The target is subunit F of an archaeal A-type ATP synthase.

Target sequence: MSLEIAVIGDDDFTLGFKLAGVKKSFDIKKTGIREAIANKDIGILIANDKDVQALPPHMQEQVRNSVSPVAVVISEDGGAEENLRKLIKKSIGVDLKK

Starting minibinder: SSMSPEERLKELERILKGRALLAEATIEELERKEAKIKAIEKDDSLSDKEKAKKIKEIKKAIEKLKEALDWIEKTTEEAIKEYLN

The predicted pose of the binder on its target:
């Protein structure tokens, strides 16, 4: 069974995942998370935590409990970005800020 | 390629950032799904048939999450190899 991964968000959020190989994306301004989570052709839906937090609480719970697709919610807080830079430097010996 | 070294580095950084964030969130979701299975196993209000059905669906979700982690690792290795070449 092939895995279909999709991402929903604004252009800045989705670009990084598209560059990482996610082939299906939804523009949050055109498609809401409610509509995307109902899509039966998707195995995993990547969503931005800020967009999930903007939903009513019952919708947030529906997203967290979804199994088709499984929702994976990304937080973009600054600690995660700094940890990523350290990991990359450690893994390949290059400071990406150069 | 015609990309400047600075442009190549920023593209790699964006690719690796997306993969690392996705991997972290995928692992967290795996842990949540595993915990839910254990909670269902302990739920005396559910019949054995109800438990099996709920757990089967969650296990399918766990399989998808594990496939995603494998995909992330493979594509991350490829991206690093491309940068180093």
């Amino acid at each position: 069974m092939s895995l279909e991964i999709a991402v929903i968000g604004d252009d800045d959020f989705t670009l990084g995942f598209k560059l990482a190989g996610v082939k299906k994306s939804f523009d949050i301004k055109k498609t809401g998370i409610r509509e995307a989570i109902a899509n039966k052709d998707i195995g995993i839906l990547i969503a931005n935590d800020k967009d999930v937090q903007a939903l009513p609480p019952h919708m947030q719970e529906q997203v967290r409990n979804s199994v088709s697709p499984v929702a994976v919610v990304i937080s973009e807080d600054g600690g995660a970005e700094e940890n990523l830079r350290k990991l990359i430097k450690k893994s390949i010996g290059v400071d990406l800020k150069k | 390629s015609s990309m400047s070294p600075e442009e190549r580095l920023k593209e790699l950084e964006r690719i690796l950032k997306g993969r690392a964030l996705l991997a972290e969130a995928t692992i967290e979701e795996l842990e949540r799904k595993e915990a839910k299975i254990k909670a269902i196993e302990k739920d005396d209000s559910l019949s054995d048939k109800e438990k099996a059905k709920k757990i089967k669906e969650i296990k399918k979700a766990i399989e998808k999450l594990k496939e995603a982690l494998d995909w992330i690792e493979k594509t991350t290795e490829e991206a690093i190899k491309e940068y180093l070449n």

Every structure and binding effect described here is computed, not measured.

## Mutant 1: Glu29 and Lys33

Applied to the starting binder, methionine in place of Glu29 and asparagine in place of Lys33 are predicted to strongly disfavor binding. Both sit on the binder's first helix. Met29 settles against target Val72, where glutamate only grazed the surface, but Asn33 loses the lysine's hydrogen bond to the backbone of target Arg64. Binder Lys64 also leaves target Ile44. Asparagine may be too short, though either change could be responsible, and both are dropped.

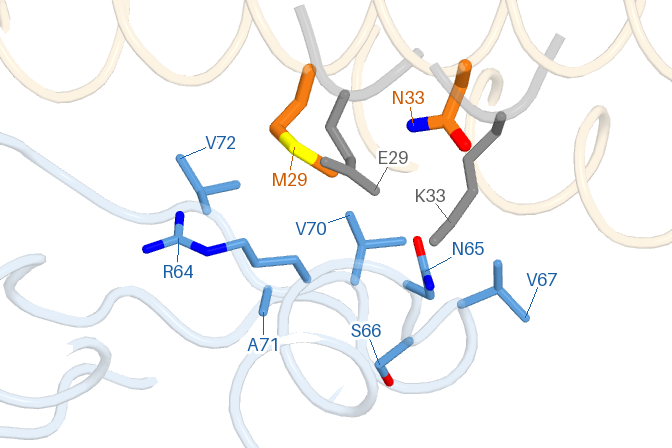
Methionine and asparagine (new, orange) in place of Glu29 and Lys33 (old, gray), with target Arg64 and Val72 in blue. Each close-up shows one of several predicted models, with close polar atoms joined by dashes; some don't hold up in repeat predictions, and the text doesn't count them.

## Mutant 2: Arg19 and Leu22

The predicted outcome of tyrosine in place of Arg19 and phenylalanine in place of Leu22 is better engagement. Like the arginine, Tyr19 lies against target Ala20 and hydrogen-bonds to its backbone. Phe22 keeps the leucine's contacts with target Phe17, Ile46 and Val72 and adds Ile5 and Ile44. The ring plausibly fills this hydrophobic patch better, but neither change is tested alone. This mutant becomes the current lead.

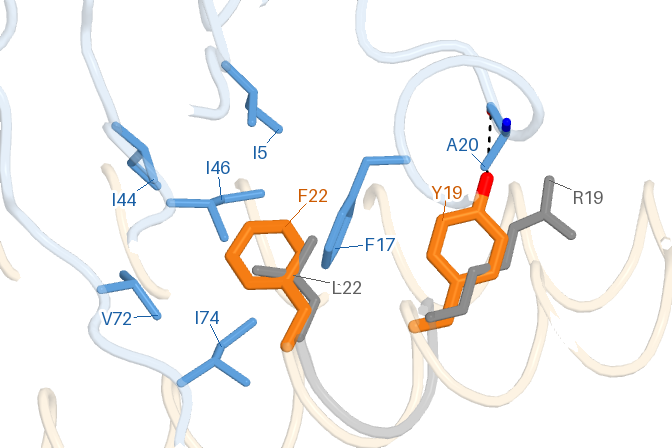
Tyrosine in place of Arg19 and phenylalanine in place of Leu22, with target Ile5, Phe17, Ala20 and Ile44.

## Mutant 3: Glu13

Introducing isoleucine in place of Glu13 raises predicted affinity. Both side chains touch target Leu96, but a hydrocarbon probably suits that neighbor better than a charged group. On the binder's second helix, Ile80 now meets target Ser91, while Tyr83 and Leu84 meet target Ile92. The change joins the current lead.

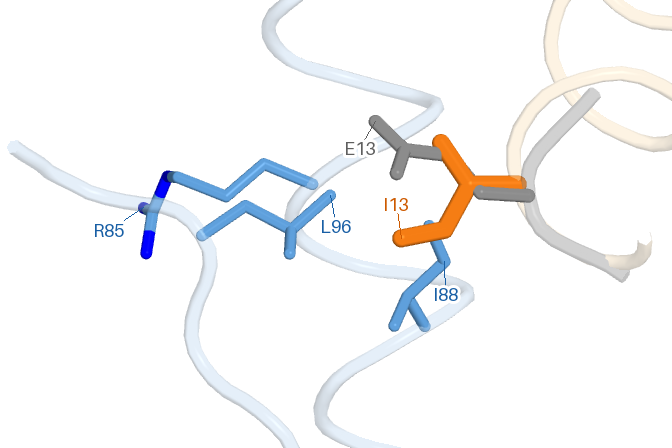
Isoleucine in place of Glu13, with target Arg85, Ile88 and Leu96.

## Mutant 4: Ala20

Carrying phenylalanine in place of Ala20, the binder forms a weaker modelled interaction than the current lead. The ring rests on target Leu84, which alanine hardly reached, but binder Lys17 loses its hold on that leucine. Second-helix contacts with target Ser91 and Ile92 also go, suggesting that the bulk shifts the binder. Alanine stays.

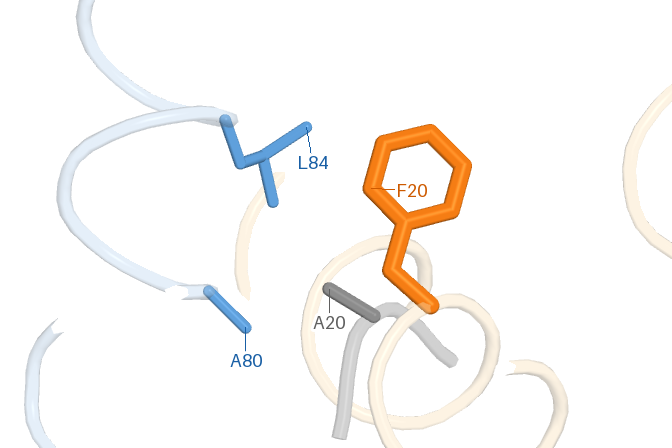
Phenylalanine in place of Ala20, with target Ala80 and Leu84.

## Mutant 5: Ala25

Applied to the current lead, glycine in place of Ala25 is predicted to be roughly neutral. Removing the methyl group gives up a contact with target Ile74 and leaves only a brush with target Val72. That small contact seems dispensable, but with nothing gained, alanine is kept.

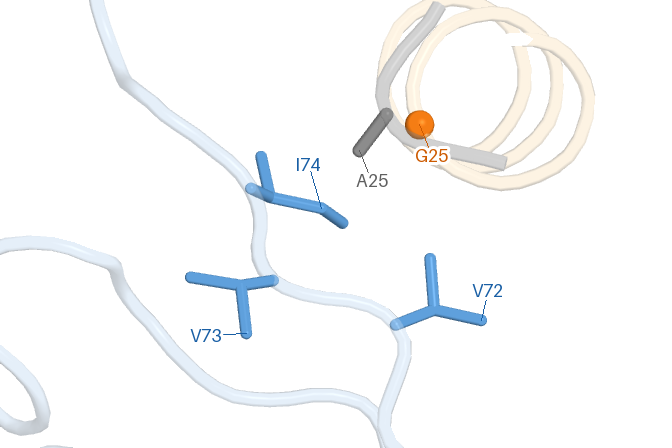
Glycine in place of Ala25, with target Val72, Val73 and Ile74.

## Mutant 6: Leu84

The computed outcome of glutamine in place of binder Leu84 is essentially unchanged engagement. Near the end of the second helix, leucine leans on target Ile92, whereas glutamine only skims it and target Ser91. This contact apparently contributes little, and the current lead stands.

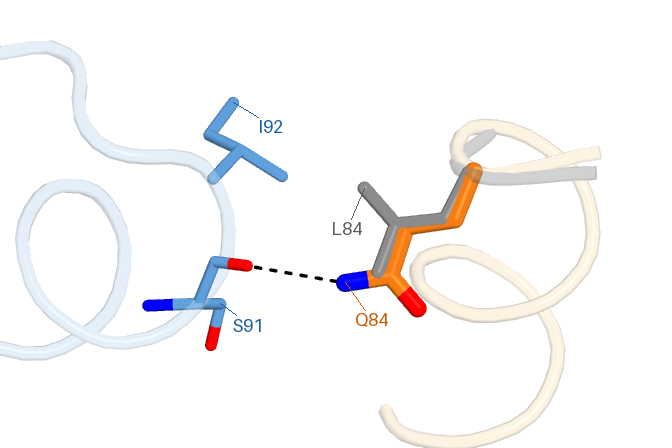
Glutamine in place of binder Leu84, with target Ser91 and Ile92.

## Mutant 7: Ala25 and Lys64

Introducing phenylalanine in place of Ala25 and arginine in place of Lys64 leaves predicted affinity about the same. Phe25 keeps target Ile74 and adds Val73, Ser75 and Gly78. The arginine gains target Ile44 but gives up target Leu3 and a hydrogen bond to the backbone of target Val67. Binder Lys17 also loses its salt bridge to target Glu81. Gains and losses may cancel, and neither change is kept.

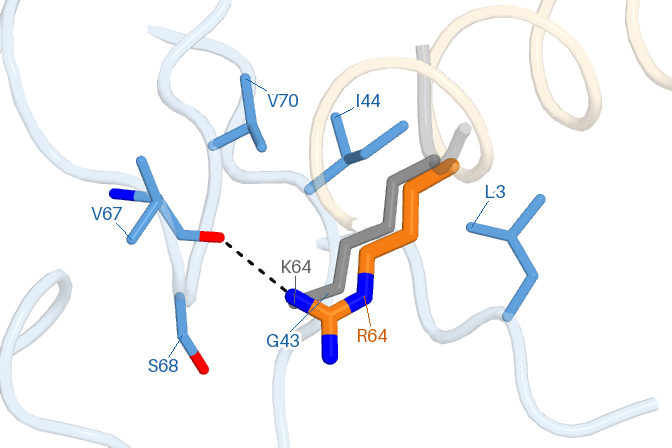
Arginine in place of Lys64, with target Leu3, Gly43, Ile44 and Val67.

## Mutant 8: Ala20

With isoleucine in place of Ala20, the binder is expected to hold the target more weakly than the current lead does. Like phenylalanine, isoleucine takes over target Leu84 from binder Lys17, and second-helix contacts with target Ser91 and Ile92 lapse. Two different shapes with similar effects suggest there is little room here, so alanine remains.

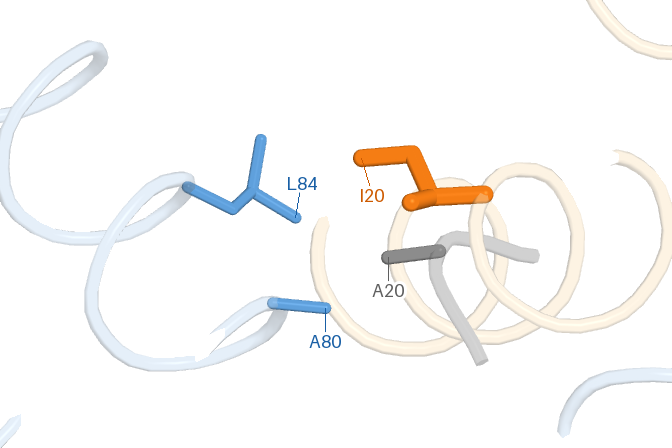
Isoleucine in place of Ala20, with target Ala80 and Leu84.

## Mutant 9: Leu12

Applied to the current lead, valine in place of Leu12 disfavors predicted binding. Leucine just reaches target Ile92, while the shorter valine makes no lasting contact. Binder Leu16 and Ala20 pick up target Leu84, but binder Ile80 loses target Ser91. Leucine, the better helix former, may help position the surrounding residues, and it is retained.

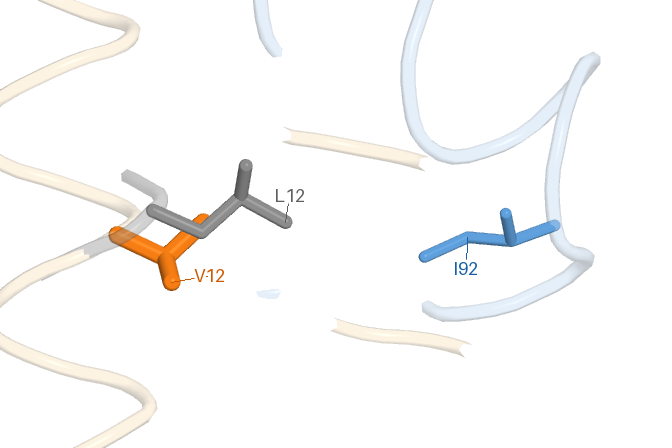
Valine in place of Leu12, with target Ile92.

## Mutant 10: Ile13 and Ala20

The predicted outcome of lysine in place of both Ile13 and Ala20 is a large loss of engagement. Lys13 abandons the isoleucine's contact with target Leu96, and Lys20 only grazes target Glu82. Binder Lys17 loses both target Leu84 and its salt bridge to target Glu81. Charged side chains probably suit these hydrophobic surroundings poorly, though the two effects cannot be separated. Both changes are discarded.

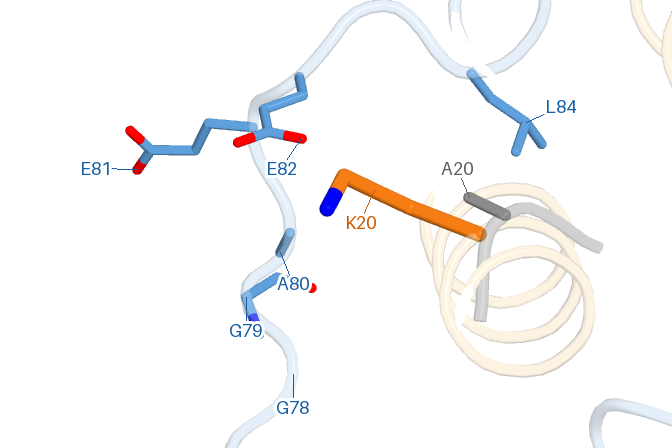
Lysine in place of Ala20, with target Glu81, Glu82 and Leu84.

## Mutant 11: Glu11

Introducing glutamine in place of Glu11 keeps computed affinity about level. The two similarly shaped side chains both rest against target Leu19, so the charge seems to matter little. The change is not adopted.

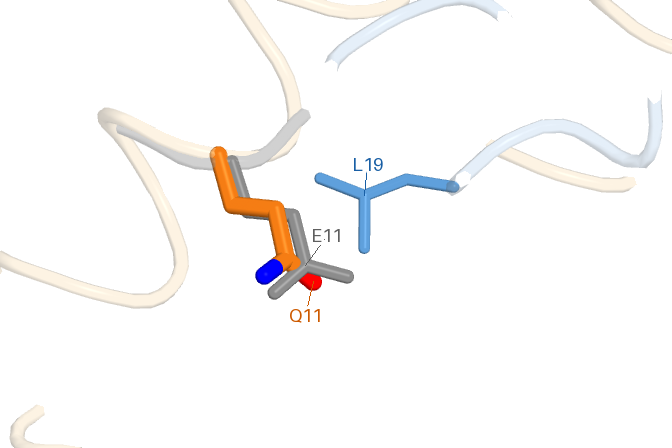
Glutamine in place of Glu11, with target Leu19.

## Mutant 12: Gly18

Carrying isoleucine in place of Gly18, the binder forms a stronger predicted interaction than the current lead. Glycine scarcely met target Phe17, whereas isoleucine covers Gly16, Phe17 and Ala20 on a target helix, probably filling a gap. Binder Arg14 and Ile15 shed contacts with that helix, but binder Ile13 gains target Ile88, binder Leu21 gains target Glu76, and binder Lys33 hydrogen-bonds to the backbone of target Ser66. This mutant becomes the current lead.

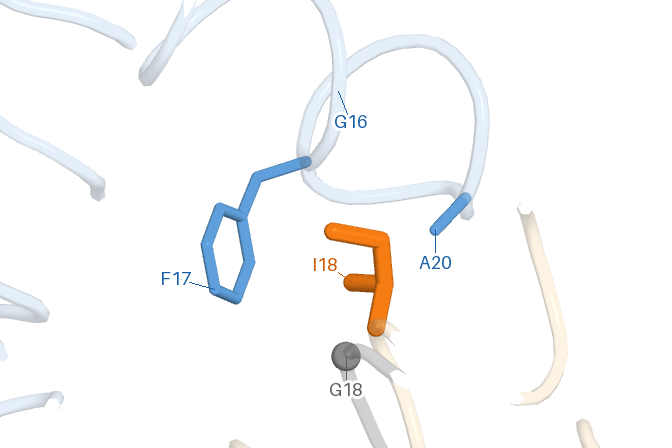
Isoleucine in place of Gly18, with target Gly16, Phe17 and Ala20.

## Mutant 13: Glu67

Applied to the current lead, methionine in place of Glu67 is modelled as about neutral. From the second helix, methionine makes a steady contact with target Leu3, which glutamate only brushed. The extra hydrophobic contact brings no clear benefit, so glutamate stays.

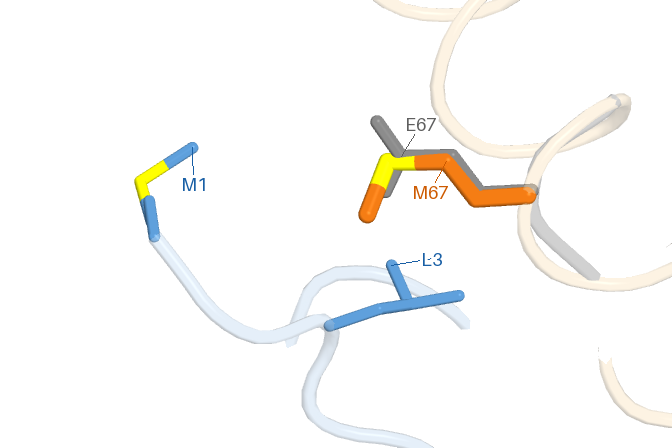
Methionine in place of Glu67, with target Met1 and Leu3.

## Mutant 14: Ile15 and Ala68

The computed outcome of valine in place of Ile15 and phenylalanine in place of Ala68 is a loss of engagement. Val15 lets go of target Ala20. Phe68 spreads beyond the alanine's partner, target Ile44, onto target Leu3, Ile5, Ile46 and Val72, while binder Phe22 loses target Ile5. The two rings may compete for one patch, or the trimmed isoleucine may be to blame. Neither change is kept.

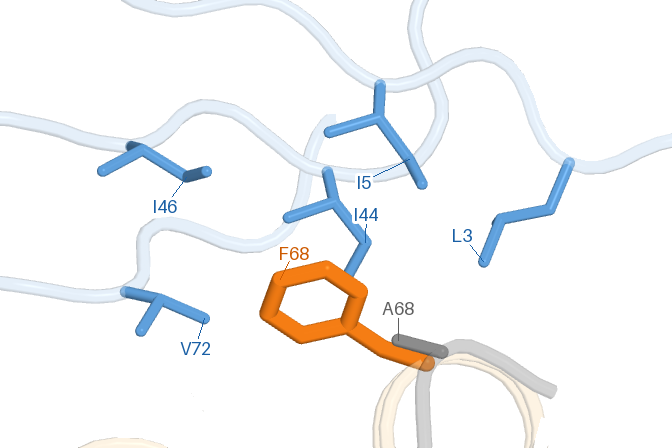
Phenylalanine in place of Ala68, with target Leu3, Ile5, Ile44, Ile46 and Val72.

## Mutant 15: Ile18

Introducing phenylalanine in place of Ile18 lowers predicted affinity. The ring still touches target Gly16 and Phe17 but misses target Ala20, and binder Leu21 slips off target Glu76. A flat ring seems to fit this helix less well than the branched isoleucine, which stays.

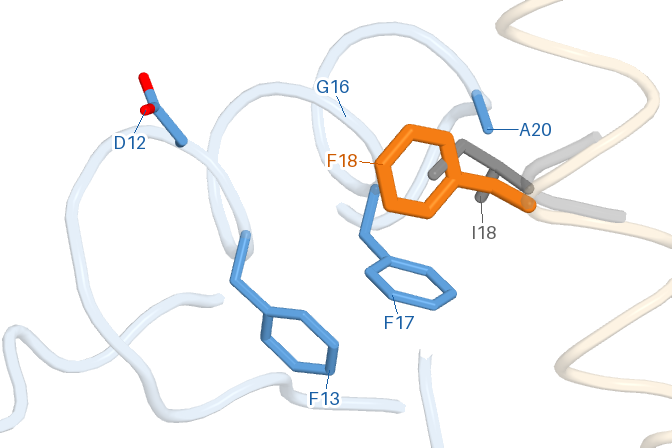
Phenylalanine in place of Ile18, with target Gly16, Phe17 and Ala20.

## Mutant 16: Ile18

With lysine in place of Ile18, the binder's modelled interaction is weaker than the current lead's. Lysine keeps target Gly16 and Phe17 and forms a salt bridge with target Glu76, which binder Leu21 no longer touches. The charge pair apparently cannot make up for lost packing, including that on target Ala20. Isoleucine is retained.

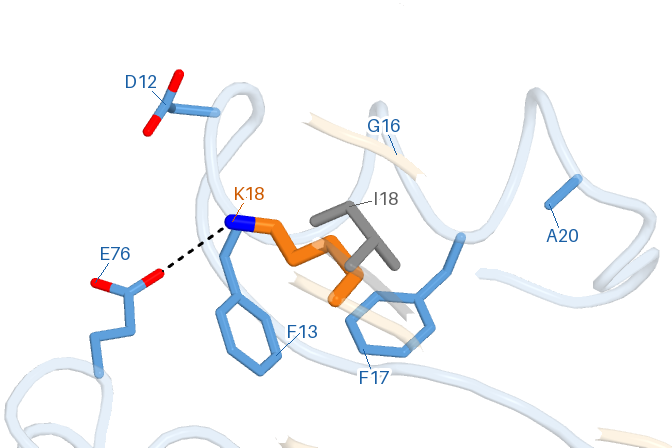
Lysine in place of Ile18, with target Gly16, Phe17, Ala20 and Glu76.

## Mutant 17: Ile18

Applied to the current lead, tyrosine in place of Ile18 is predicted to disfavor binding. It too reaches target Gly16 and Phe17 without Ala20, and binder Lys33 loses its hydrogen bond to target Ser66. Of the residues tried here, only isoleucine covers target Ala20, which points to shape as the deciding factor. The change is dropped.

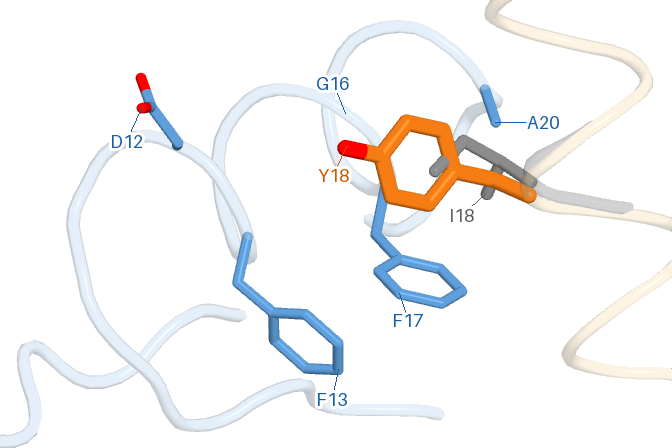
Tyrosine in place of Ile18, with target Gly16, Phe17 and Ala20.

## Mutant 18: Lys17

The expected outcome of isoleucine in place of Lys17 is little or no change in engagement. Isoleucine keeps the lysine's contact with target Leu84 and adds target Glu81 and Arg85. Meanwhile, binder Leu16 loses target Ile88, and binder Leu21 trades target Glu76 and Ala80 for Glu81. The packing seems merely redistributed, and lysine stays.

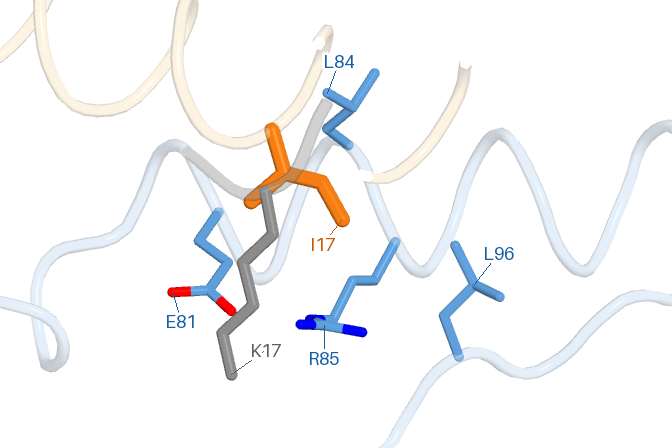
Isoleucine in place of Lys17, with target Glu81, Leu84 and Arg85.

## What this target wants

The best design is mutant 12, predicted to bind far better than the start. It carries isoleucine in place of both Glu13 and Gly18, tyrosine in place of Arg19 and phenylalanine in place of Leu22.

Final sequence: SSMSPEERLKELIRILKIYALFAEATIEELERKEAKIKAIEKDDSLSDKEKAKKIKEIKKAIEKLKEALDWIEKTTEEAIKEYLN

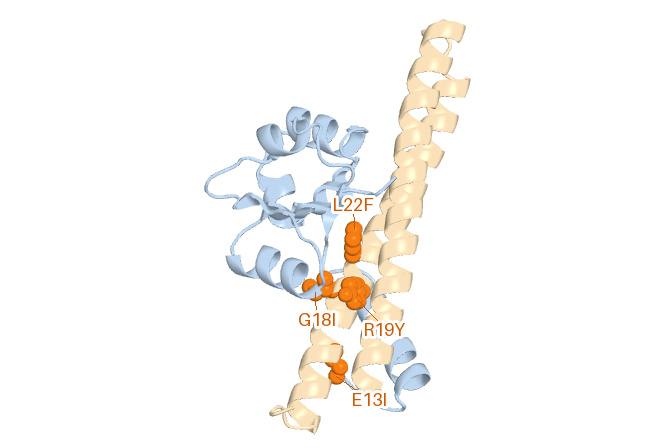
The final complex, with the target pale blue, the binder pale orange and the changed side chains as orange spheres.

The predictions favor a closely fitted hydrophobic face on the binder's first helix. The clearest cases are Ile13, against target Ile88 and Leu96, and Ile18, against target Gly16, Phe17 and Ala20. Two aromatics are favored as a pair: Phe22 spans the patch around target Ile5, Ile46 and Val72, while Tyr19 preserves a hydrogen bond to target Ala20. Binder Lys33 and Lys64 reach the target's backbone and look worth keeping, though neither is changed alone. On the second helix, Leu65, Trp71, Ile80 and Tyr83 add packing whose importance is untested.

Extra contacts alone do not ensure a predicted gain, as the neutral mutants at binder positions 17, 25 and 67 show. The predictions favor keeping the binder's Leu12 and its small Ala20, and avoiding rings or lysine at position 18. Less certainly, since the evidence comes from paired changes, they also argue against lysine at position 13 and a ring at position 68 that crowds Phe22.